How does a small helical protein engage a surface that is both oily and charged? On our target, a YdhG-like domain-containing protein, the site has aromatic side chains on its strands and many lysines in the surrounding loops. A binder must cover the nonpolar surface without stranding polar groups away from water or a partner.

The target sequence: MSKLKTQKNDASVDQFLAGIKDEQQRADCLSLLELMKELTGEPAVMWGKTKVGFGSFHYRGKTSEGDWFHVGFSPRKQDLVLYLHCELEKQAALLEKLGKHQIGKSCLYIKKLEDAHLPTLKKLITKAYKSPAIAGATIE

The starting design, a 68-residue minibinder with three helices: DEEEEFDKATDEFIKEIKALGVKDDKEKERVFDEMTKELDKISDRLKNISSIFYFIAVMRLEEALGLQ

Predicted structure:
Amino acid sequence: MSKLKTQKNDASVDQFLAGIKDEQQRADCLSLLELMKELTGEPAVMWGKTKVGFGSFHYRGKTSEGDWFHVGFSPRKQDLVLYLHCELEKQAALLEKLGKHQIGKSCLYIKKLEDAHLPTLKKLITKAYKSPAIAGATIE
Amino acid sequence: DEEEEFDKATDEFIKEIKALGVKDDKEKERVFDEMTKELDKISDRLKNISSIFYFIAVMRLEEALGLQ
Repeated sequence: MSKLKTQKNDASVDQFLAGIKDEQQRADCLSLLELMKELTGEPAVMWGKTKVGFGSFHYRGKTSEGDWFHVGFSPRKQDLVLYLHCELEKQAALLEKLGKHQIGKSCLYIKKLEDAHLPTLKKLITKAYKSPAIAGATIE
Repeated sequence: DEEEEFDKATDEFIKEIKALGVKDDKEKERVFDEMTKELDKISDRLKNISSIFYFIAVMRLEEALGLQ
């Protein structure tokens, strides 16, 4: 039923983060770890090989179903991906105040954490975590 | 059904990714950006696609490309 290969697993988040070779990315990911723990109240869990997620929900549609995390992040080679499950294009006011970034519909891309206005980033993460689509709603 | 149409479109992009066999990281990012823009257009046209299903489709593209 799930079309995603990425699944929640028991690998150590601490070991994954410690293995990040770029010092700036490692520091930024450690900061994101603590920030998202604080904002969500959830423990950090590995999803697949490179994603750190907080919380989980089940989605169900006509063609697919599975589990995913409420919010999370992953280091990429050139930037950080924050996985937010809200319609970011509808958050123009917050995005204007955020600092340097790029967006997809549900993902926020930043080069480094210091590029972001932290209070604004906290609001975006909190809003994403509280989204109705994430609050345990089942979609058919 | 709009969910089925969206899923079929996503499946076609996945097939294209596999056929392309992209190995270069910059090219993977270019293909990812192009295909997510196309998925955006489809989801806007269909109007009833839940944001979570759009997000899942984007994650399927990310996986298929092997973006790290």

Every structure and outcome here expresses how a prediction model sees the interface, and none comes from a lab. Each trial mutates the best design so far, the parent sequence, and is compared with it.

## Trial 1: Positions 4, 63 and 68

What happens when E4L+E63V+Q68F makes three polar residues hydrophobic? The modelled interface deteriorates sharply, leaving no reliable pose. In the parent sequence, Glu63 hydrogen-bonds to target Lys5 and Thr6, Glu4 rests on target Thr63, and Gln68 pairs backbones with target Lys77. Valine cannot make glutamate's side-chain bonds, a plausible cost, though any of the three mutations could contribute.

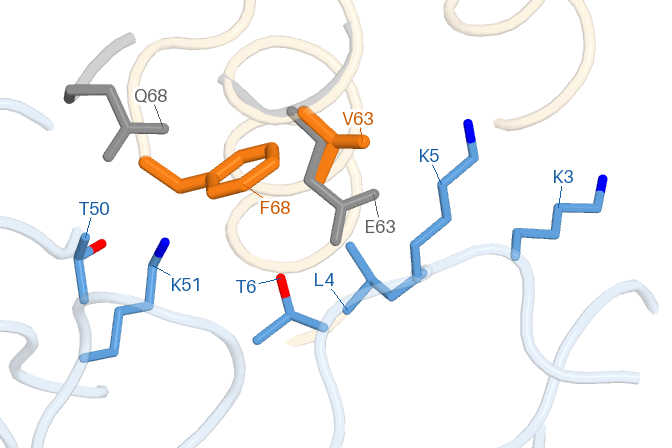
Q68F and E63V, laid onto the parent pose near target Lys5, Thr6 and Thr50, with old side chains gray, new ones orange and target residues blue. Here and below, any dashes link polar atoms that lie close in one sampled model; the discussion ignores those that don't recur across predictions.

## Trial 2: Positions 3, 50 and 59

How about E3M+S50T+M59S? It is predicted to impair binding. Binder Met3 loses glutamate's hydrogen bonds to target Lys62 and Thr63. Ser59 trades methionine's packing against target Leu4, Trp68 and Tyr83 for a hydrogen bond to Lys51. The pose shifts and binder Thr50 reaches target Gly136, apparently too little compensation.

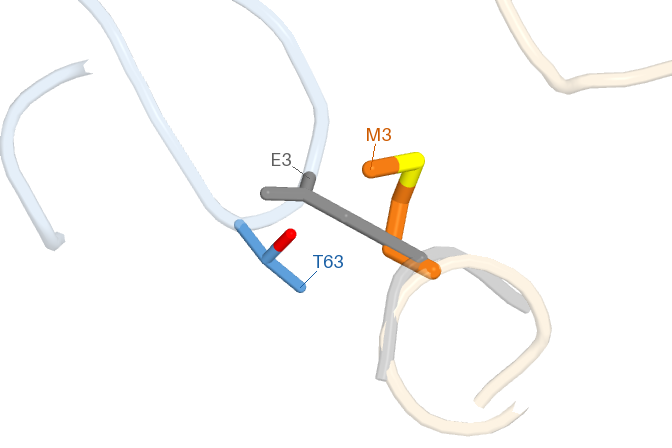
E3M beside target Thr63, with the old binder laid onto the new pose.

## Trial 3: A ring at 56

Is there room on helix 3 for I56F? Predicted binding stays about the same. The ring keeps isoleucine's contacts with target Leu4, Tyr59 and Trp68 and adds Gly66. Elsewhere, binder Asp7 gains a hydrogen bond to target Thr63 while binder Glu3 loses its bonds there, so gains and losses may cancel. The parent sequence stays.

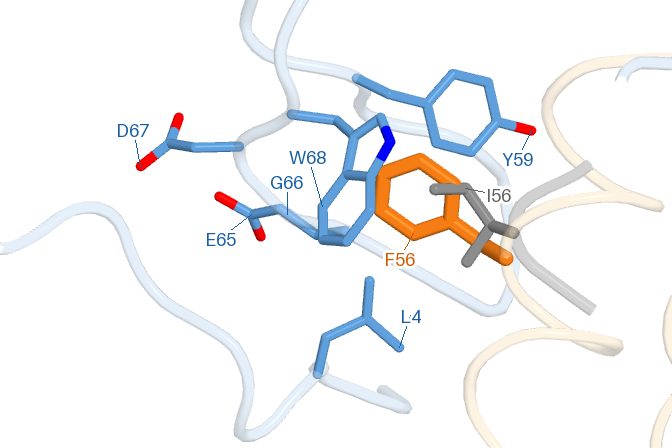
I56F among target Leu4, Tyr59, Gly66 and Trp68.

## Trial 4: Position 60 and the tail

What should we expect of R60G+L67Q+Q68E? Expected affinity falls steeply, and the binder cannot be placed with confidence. Glycine removes a positive charge near target Lys3, but also removes packing against Lys3 and Leu4 and may loosen the helix. Binder Leu67, which lay against target Arg76, turns polar. We cannot separate the three mutations' effects.

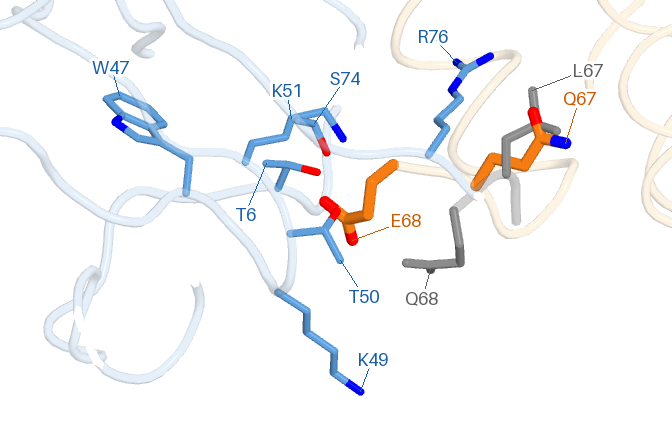
Q68E and L67Q, laid onto the parent pose near target Lys49, Lys51 and Arg76.

## Trial 5: Two aromatics and the tail

And F53P+Y54F+Q68N? This set is predicted to improve binding and becomes the parent sequence. The pose shifts. Binder Pro53 gives up phenylalanine's contacts with target Tyr59, Arg60 and Gly61, while binder Phe54 still meets target Lys105. Asn68 leaves target Lys77 to hydrogen-bond with Thr6 and the Lys49 backbone, and binder Glu29 engages target Arg76 and Lys77. Proline is often tolerated near a helix's start, and the new contacts may outweigh the lost ring, but no single mutation can take the credit.

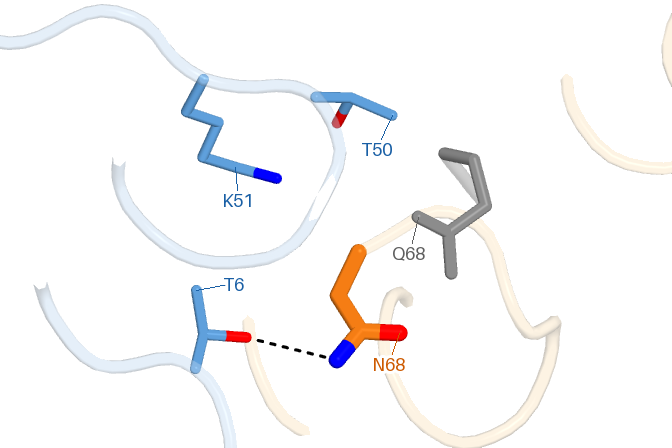
Q68N near target Thr6, Thr50 and Lys51, with the old binder laid onto the new pose.

## Trial 6: A charge at 55

What does F55R do? It is expected to reduce affinity greatly, and no dependable pose emerges. Binder Phe55 sits among target Leu4, Tyr59, Trp68, His85 and Ile134. This largely nonpolar pocket probably cannot repay the cost of stripping water from arginine's charge.

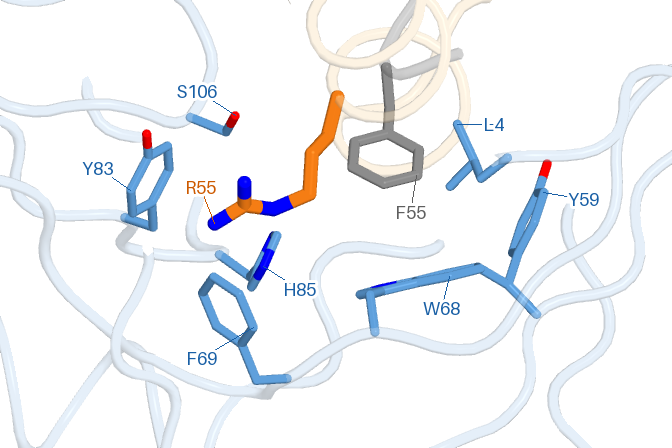
F55R among target Leu4, Tyr59, Trp68 and His85.

## Trial 7: Positions 63 and 68

How does the binder's far end respond to E63N+N68L? Predicted binding suffers badly, and the placement becomes uncertain. Both original residues hydrogen-bond to target Thr6, and binder Glu63 also holds the target's Lys5 backbone. Asparagine may be too short for that job, and leucine's side chain cannot hydrogen-bond at all.

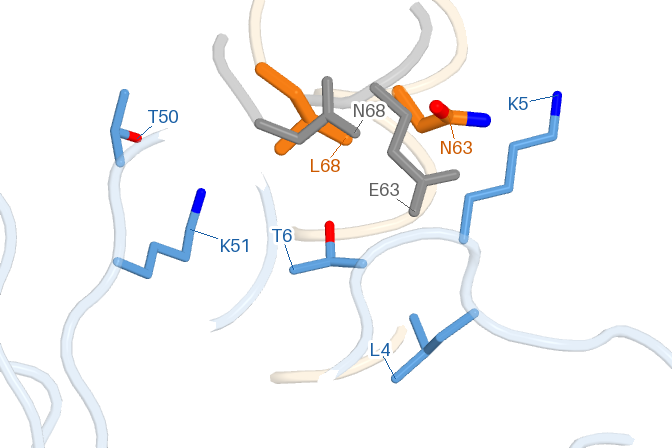
N68L and E63N near target Lys5, Thr6 and Thr50.

## Trial 8: One methyl group

What follows when A57G removes a methyl group from helix 3? The modelled interface improves, and Gly57 is carried forward. Neither alanine nor glycine keeps a steady contact with the target, although binder Asn68 gains a backbone-to-backbone hydrogen bond with target Thr50. Local contacts do not explain this result.

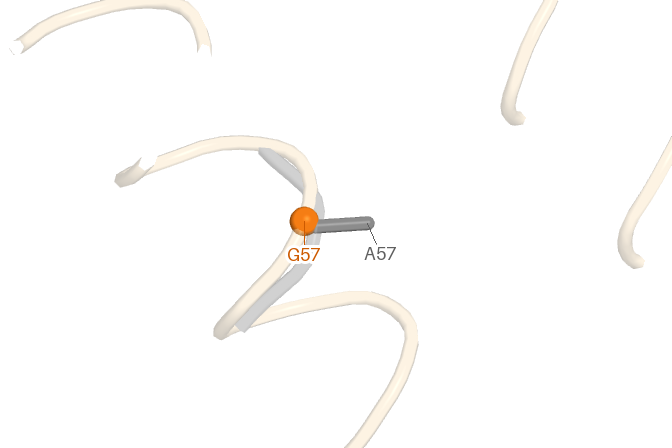
A57G, with no target residue close enough to draw.

## Trial 9: Methionine at 55

Can a flexible hydrophobic chain stand in for a ring, as in F55M? The swap is predicted to impair binding. Methionine keeps target Trp68 and His85 and adds Ser106, but loses Leu4, Tyr59 and Ile134. Taken with the arginine result, this suggests that the pocket favors a broad, flat shape as well as nonpolar character.

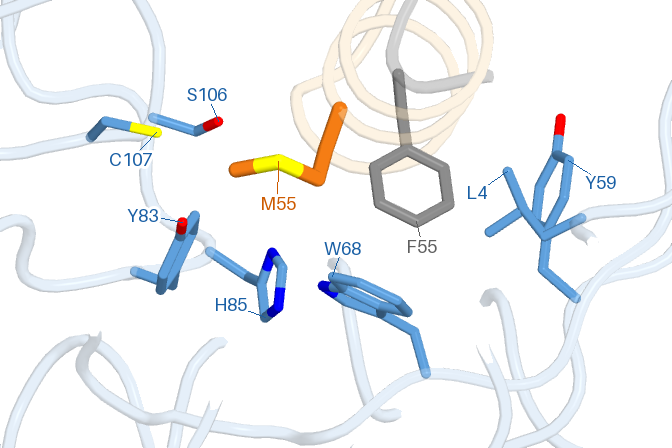
F55M among target Tyr59, Trp68, His85 and Ser106.

## Trial 10: The N-terminus and position 60

Where does D1L+E3K+R60G lead? Expected affinity drops sharply, with no trustworthy pose. Binder Asp1 had a salt bridge to target Lys62, and binder Glu3 lay against the same lysine, so attraction may have become repulsion. Binder Arg60 only grazed target Leu4, but a second glycine in helix 3 could also be costly.

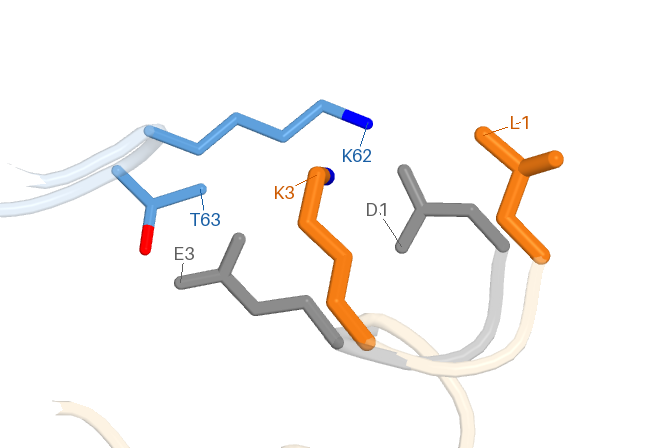
E3K and D1L, laid onto the parent pose beside target Lys62 and Thr63.

## Trial 11: An acid at 56

With target Lys3 nearby, how does I56E fare? The modelled interface deteriorates severely, and the binder finds no convincing position. Isoleucine packed against target Leu4 and Tyr59 as well as Lys3. Since phenylalanine was tolerated here, partly burying a charge is a likelier problem than size.

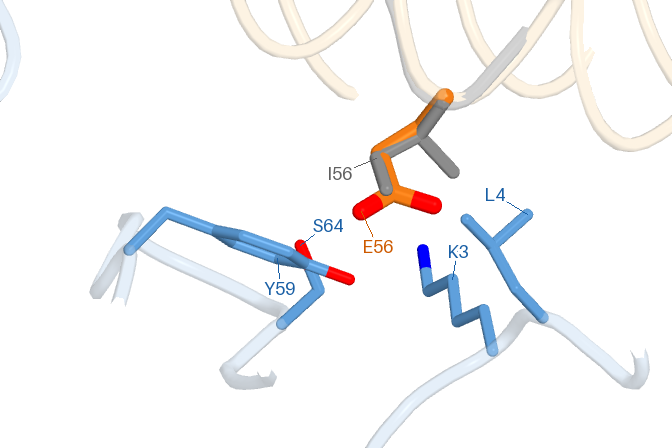
I56E, laid onto the parent pose near target Lys3, Leu4 and Tyr59.

## Trial 12: Positions 26, 44 and 56

What about K26S+D44W+I56M? It is predicted to impair binding greatly. In a shifted pose, binder Ser26 hydrogen-bonds to target Lys77, and binder Met56 retains target Leu4 and Tyr59. Binder Trp44 meets target Glu89, but the salt bridges from binder Asp44 and Asp40 to target Lys105 are gone. That loss may matter most, though it is not tested alone.

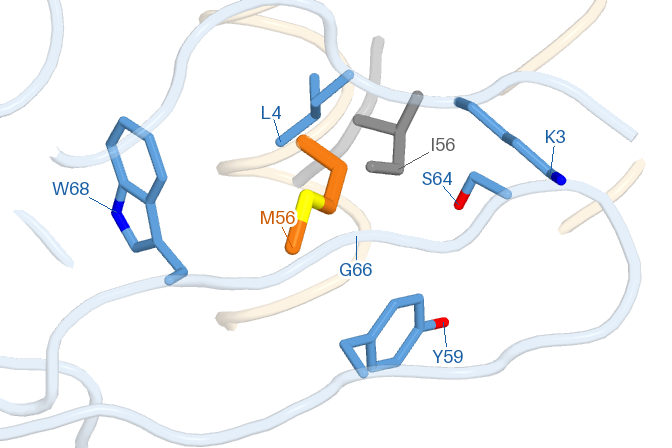
I56M near target Lys3, Leu4, Tyr59 and Trp68.

## Trial 13: Positions 29 and 67

Which way does E29A+L67F go? It is expected to reduce affinity. On helix 2, Glu29 lay against target Arg76 and Lys77 and hydrogen-bonded to Lys77 and Gln78, while alanine makes no lasting contact. Binder Phe67 reaches target Arg76 but drops a backbone bond to Thr50. The new packing seems not to replace the polar network.

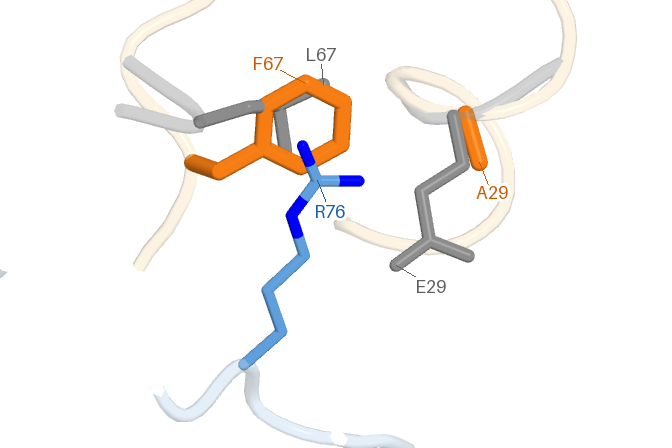
E29A and L67F around target Arg76, with the old binder laid onto the new pose.

## Trial 14: Two acids

What if D25W+E63V turns two acids hydrophobic? The predicted loss of binding is large. Neither new residue holds on to the target, so the salt bridge from position 25 to target Lys77 disappears, as do the hydrogen bonds from position 63 to target Lys5 and Thr6. Each replacement of binder Glu63 has fared poorly, though always alongside other mutations.

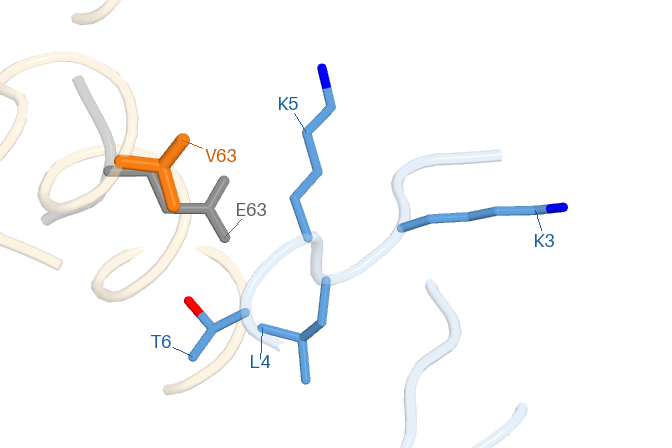
E63V beside target Lys3, Leu4, Lys5 and Thr6.

## Trial 15: An acid at 51

How is S51E received at the start of helix 3? The modelled interface deteriorates. Serine rested against target Ile134. Glutamate gains a hydrogen bond to the target's Ala135 backbone but approaches its Glu87, and repulsion between the acids probably outweighs that bond.

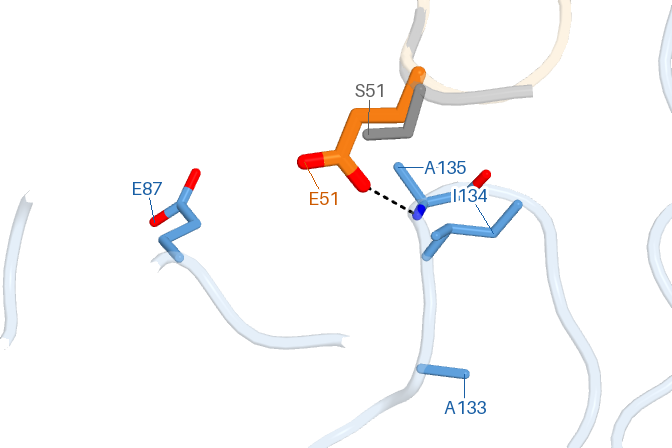
S51E near target Glu87, Ile134 and Ala135.

## Trial 16: Positions 3, 32 and 59

What is the net effect of E3D+F32E+M59I? Expected affinity hardly changes, so the parent sequence stands. Binder Glu32 gains a salt bridge to target Arg76, while the shorter Asp3 only brushes target Lys62. Binder Ile59 preserves packing against target Leu4 and Trp68, which serine lost, suggesting that another hydrophobic residue can serve here.

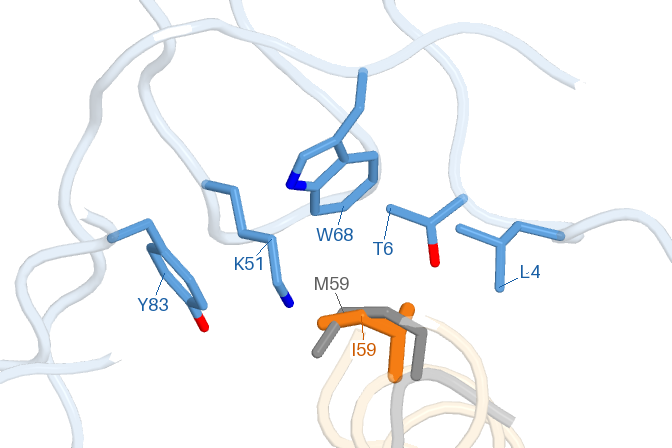
M59I among target Leu4, Trp68 and Tyr83.

## Trial 17: Helix 2 and the tail

How does F32Y+D44N+N68K compare? It is expected to reduce affinity substantially. The pose shifts, and binder Tyr32 hydrogen-bonds to target Lys51. However, the neutral Asn44 touches target Lys105 without a salt bridge, and binder Lys68 loses asparagine's bonds to target Thr6, Lys49 and Thr50. Either loss could contribute.

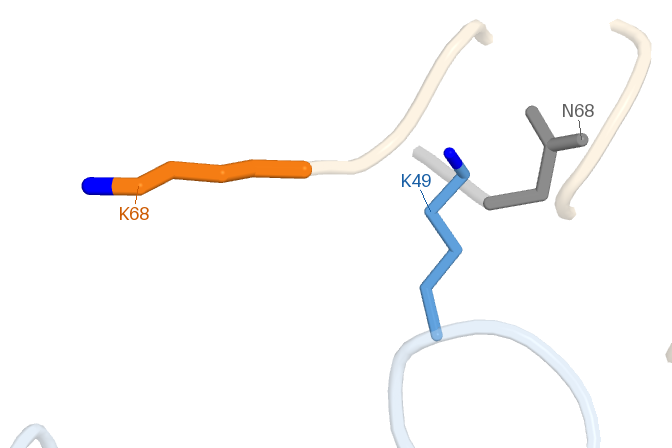
N68K beside target Lys49, with the old binder laid onto the new pose.

## Trial 18: One methylene group

What does N68Q do, keeping the amide but lengthening its stalk? The modelled interface deteriorates sharply. Glutamine still hydrogen-bonds to target Thr6, but the backbone bonds to Lys49 and Thr50 vanish. Asparagine's shorter reach probably lets side chain and backbone engage at once. Even a conservative mutation can alter what the backbone does.

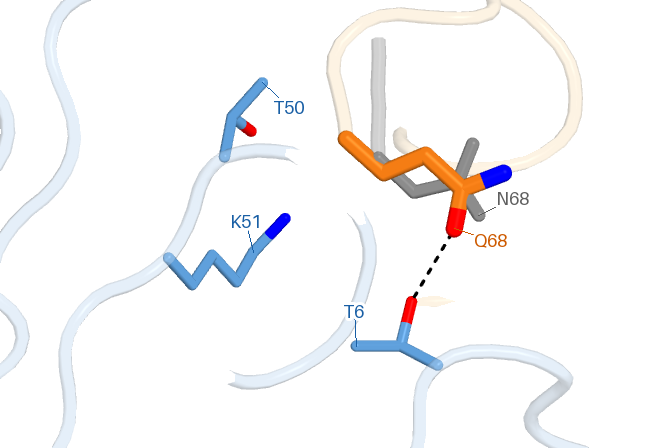
N68Q near target Thr6, Thr50 and Lys51.

## Trial 19: Positions 51 and 56

What comes of adding bulk with S51L+I56F? The pair is expected to enhance affinity and is kept. Binder Leu51 exchanges serine's contact with target Ile134 for packing against His85, Cys86, Lys105 and Ser106, without the charge that glutamate brought. Binder Phe56 keeps target Leu4 and Tyr59, leaves Lys3, and adds Glu65 and Gly66. I56F alone was neutral, which points toward leucine, but that trial used a different parent sequence, so the two may cooperate.

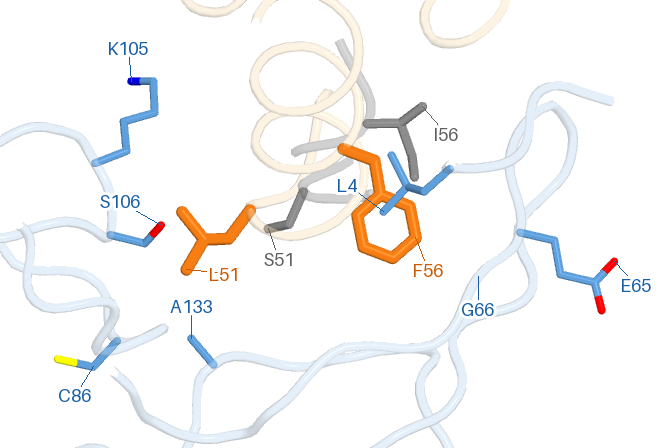
I56F and S51L near target Leu4, Glu65, Gly66, Cys86, Lys105 and Ser106.

## What does this target want?

The best design carries S51L+F53P+Y54F+I56F+A57G+Q68N. Its interface is modelled with confidence, and it is predicted to bind far better than the starting design.

Its sequence: DEEEEFDKATDEFIKEIKALGVKDDKEKERVFDEMTKELDKISDRLKNISLIPFFFGVMRLEEALGLN

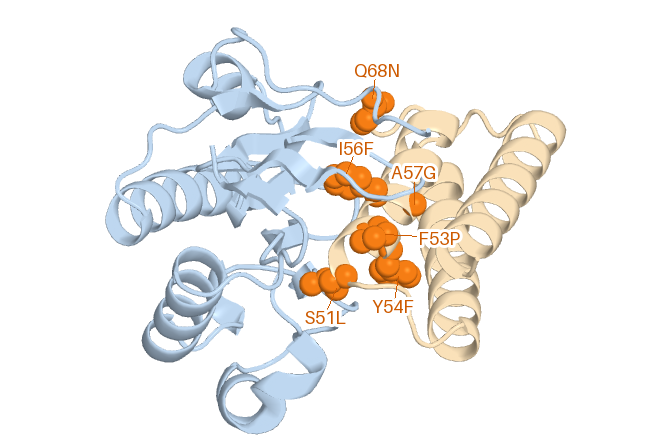
The final complex, with the target pale blue, the binder pale orange and side chains that differ from the start shown as orange spheres.

The predictions favor a hydrophobic face on helix 3. At its center, binder Phe55 lies against target Trp68, Tyr83, His85 and Cys107. Around it sit the binder's Leu51, Ile52, Phe56 and Met59, with isoleucine apparently acceptable at 56 and 59. Pro53, Phe54 and Gly57 also belong to the favored helix, though why they suit it is less clear.

At the rim, the predictions favor acids facing the target's basic residues: binder Asp1 for target Lys62, binder Asp25, Glu29 and Asp33 for target Arg76 and Lys77, binder Asp40 and Asp44 for target Lys105, and binder Glu62 for target Lys51. They also favor glutamate at 63, bonding to the target's Lys5 and Thr6. Support for these acids comes from modelled contacts and combined mutations, whereas the preference for asparagine over glutamine at 68 is tested directly.

The changes to avoid, by the same predictions, are charge in the hydrophobic face (glutamate at 51 or 56, arginine at 55), loss of the ring at 55, a longer side chain at 68, and the exchange of well-paired rim acids for hydrophobic residues.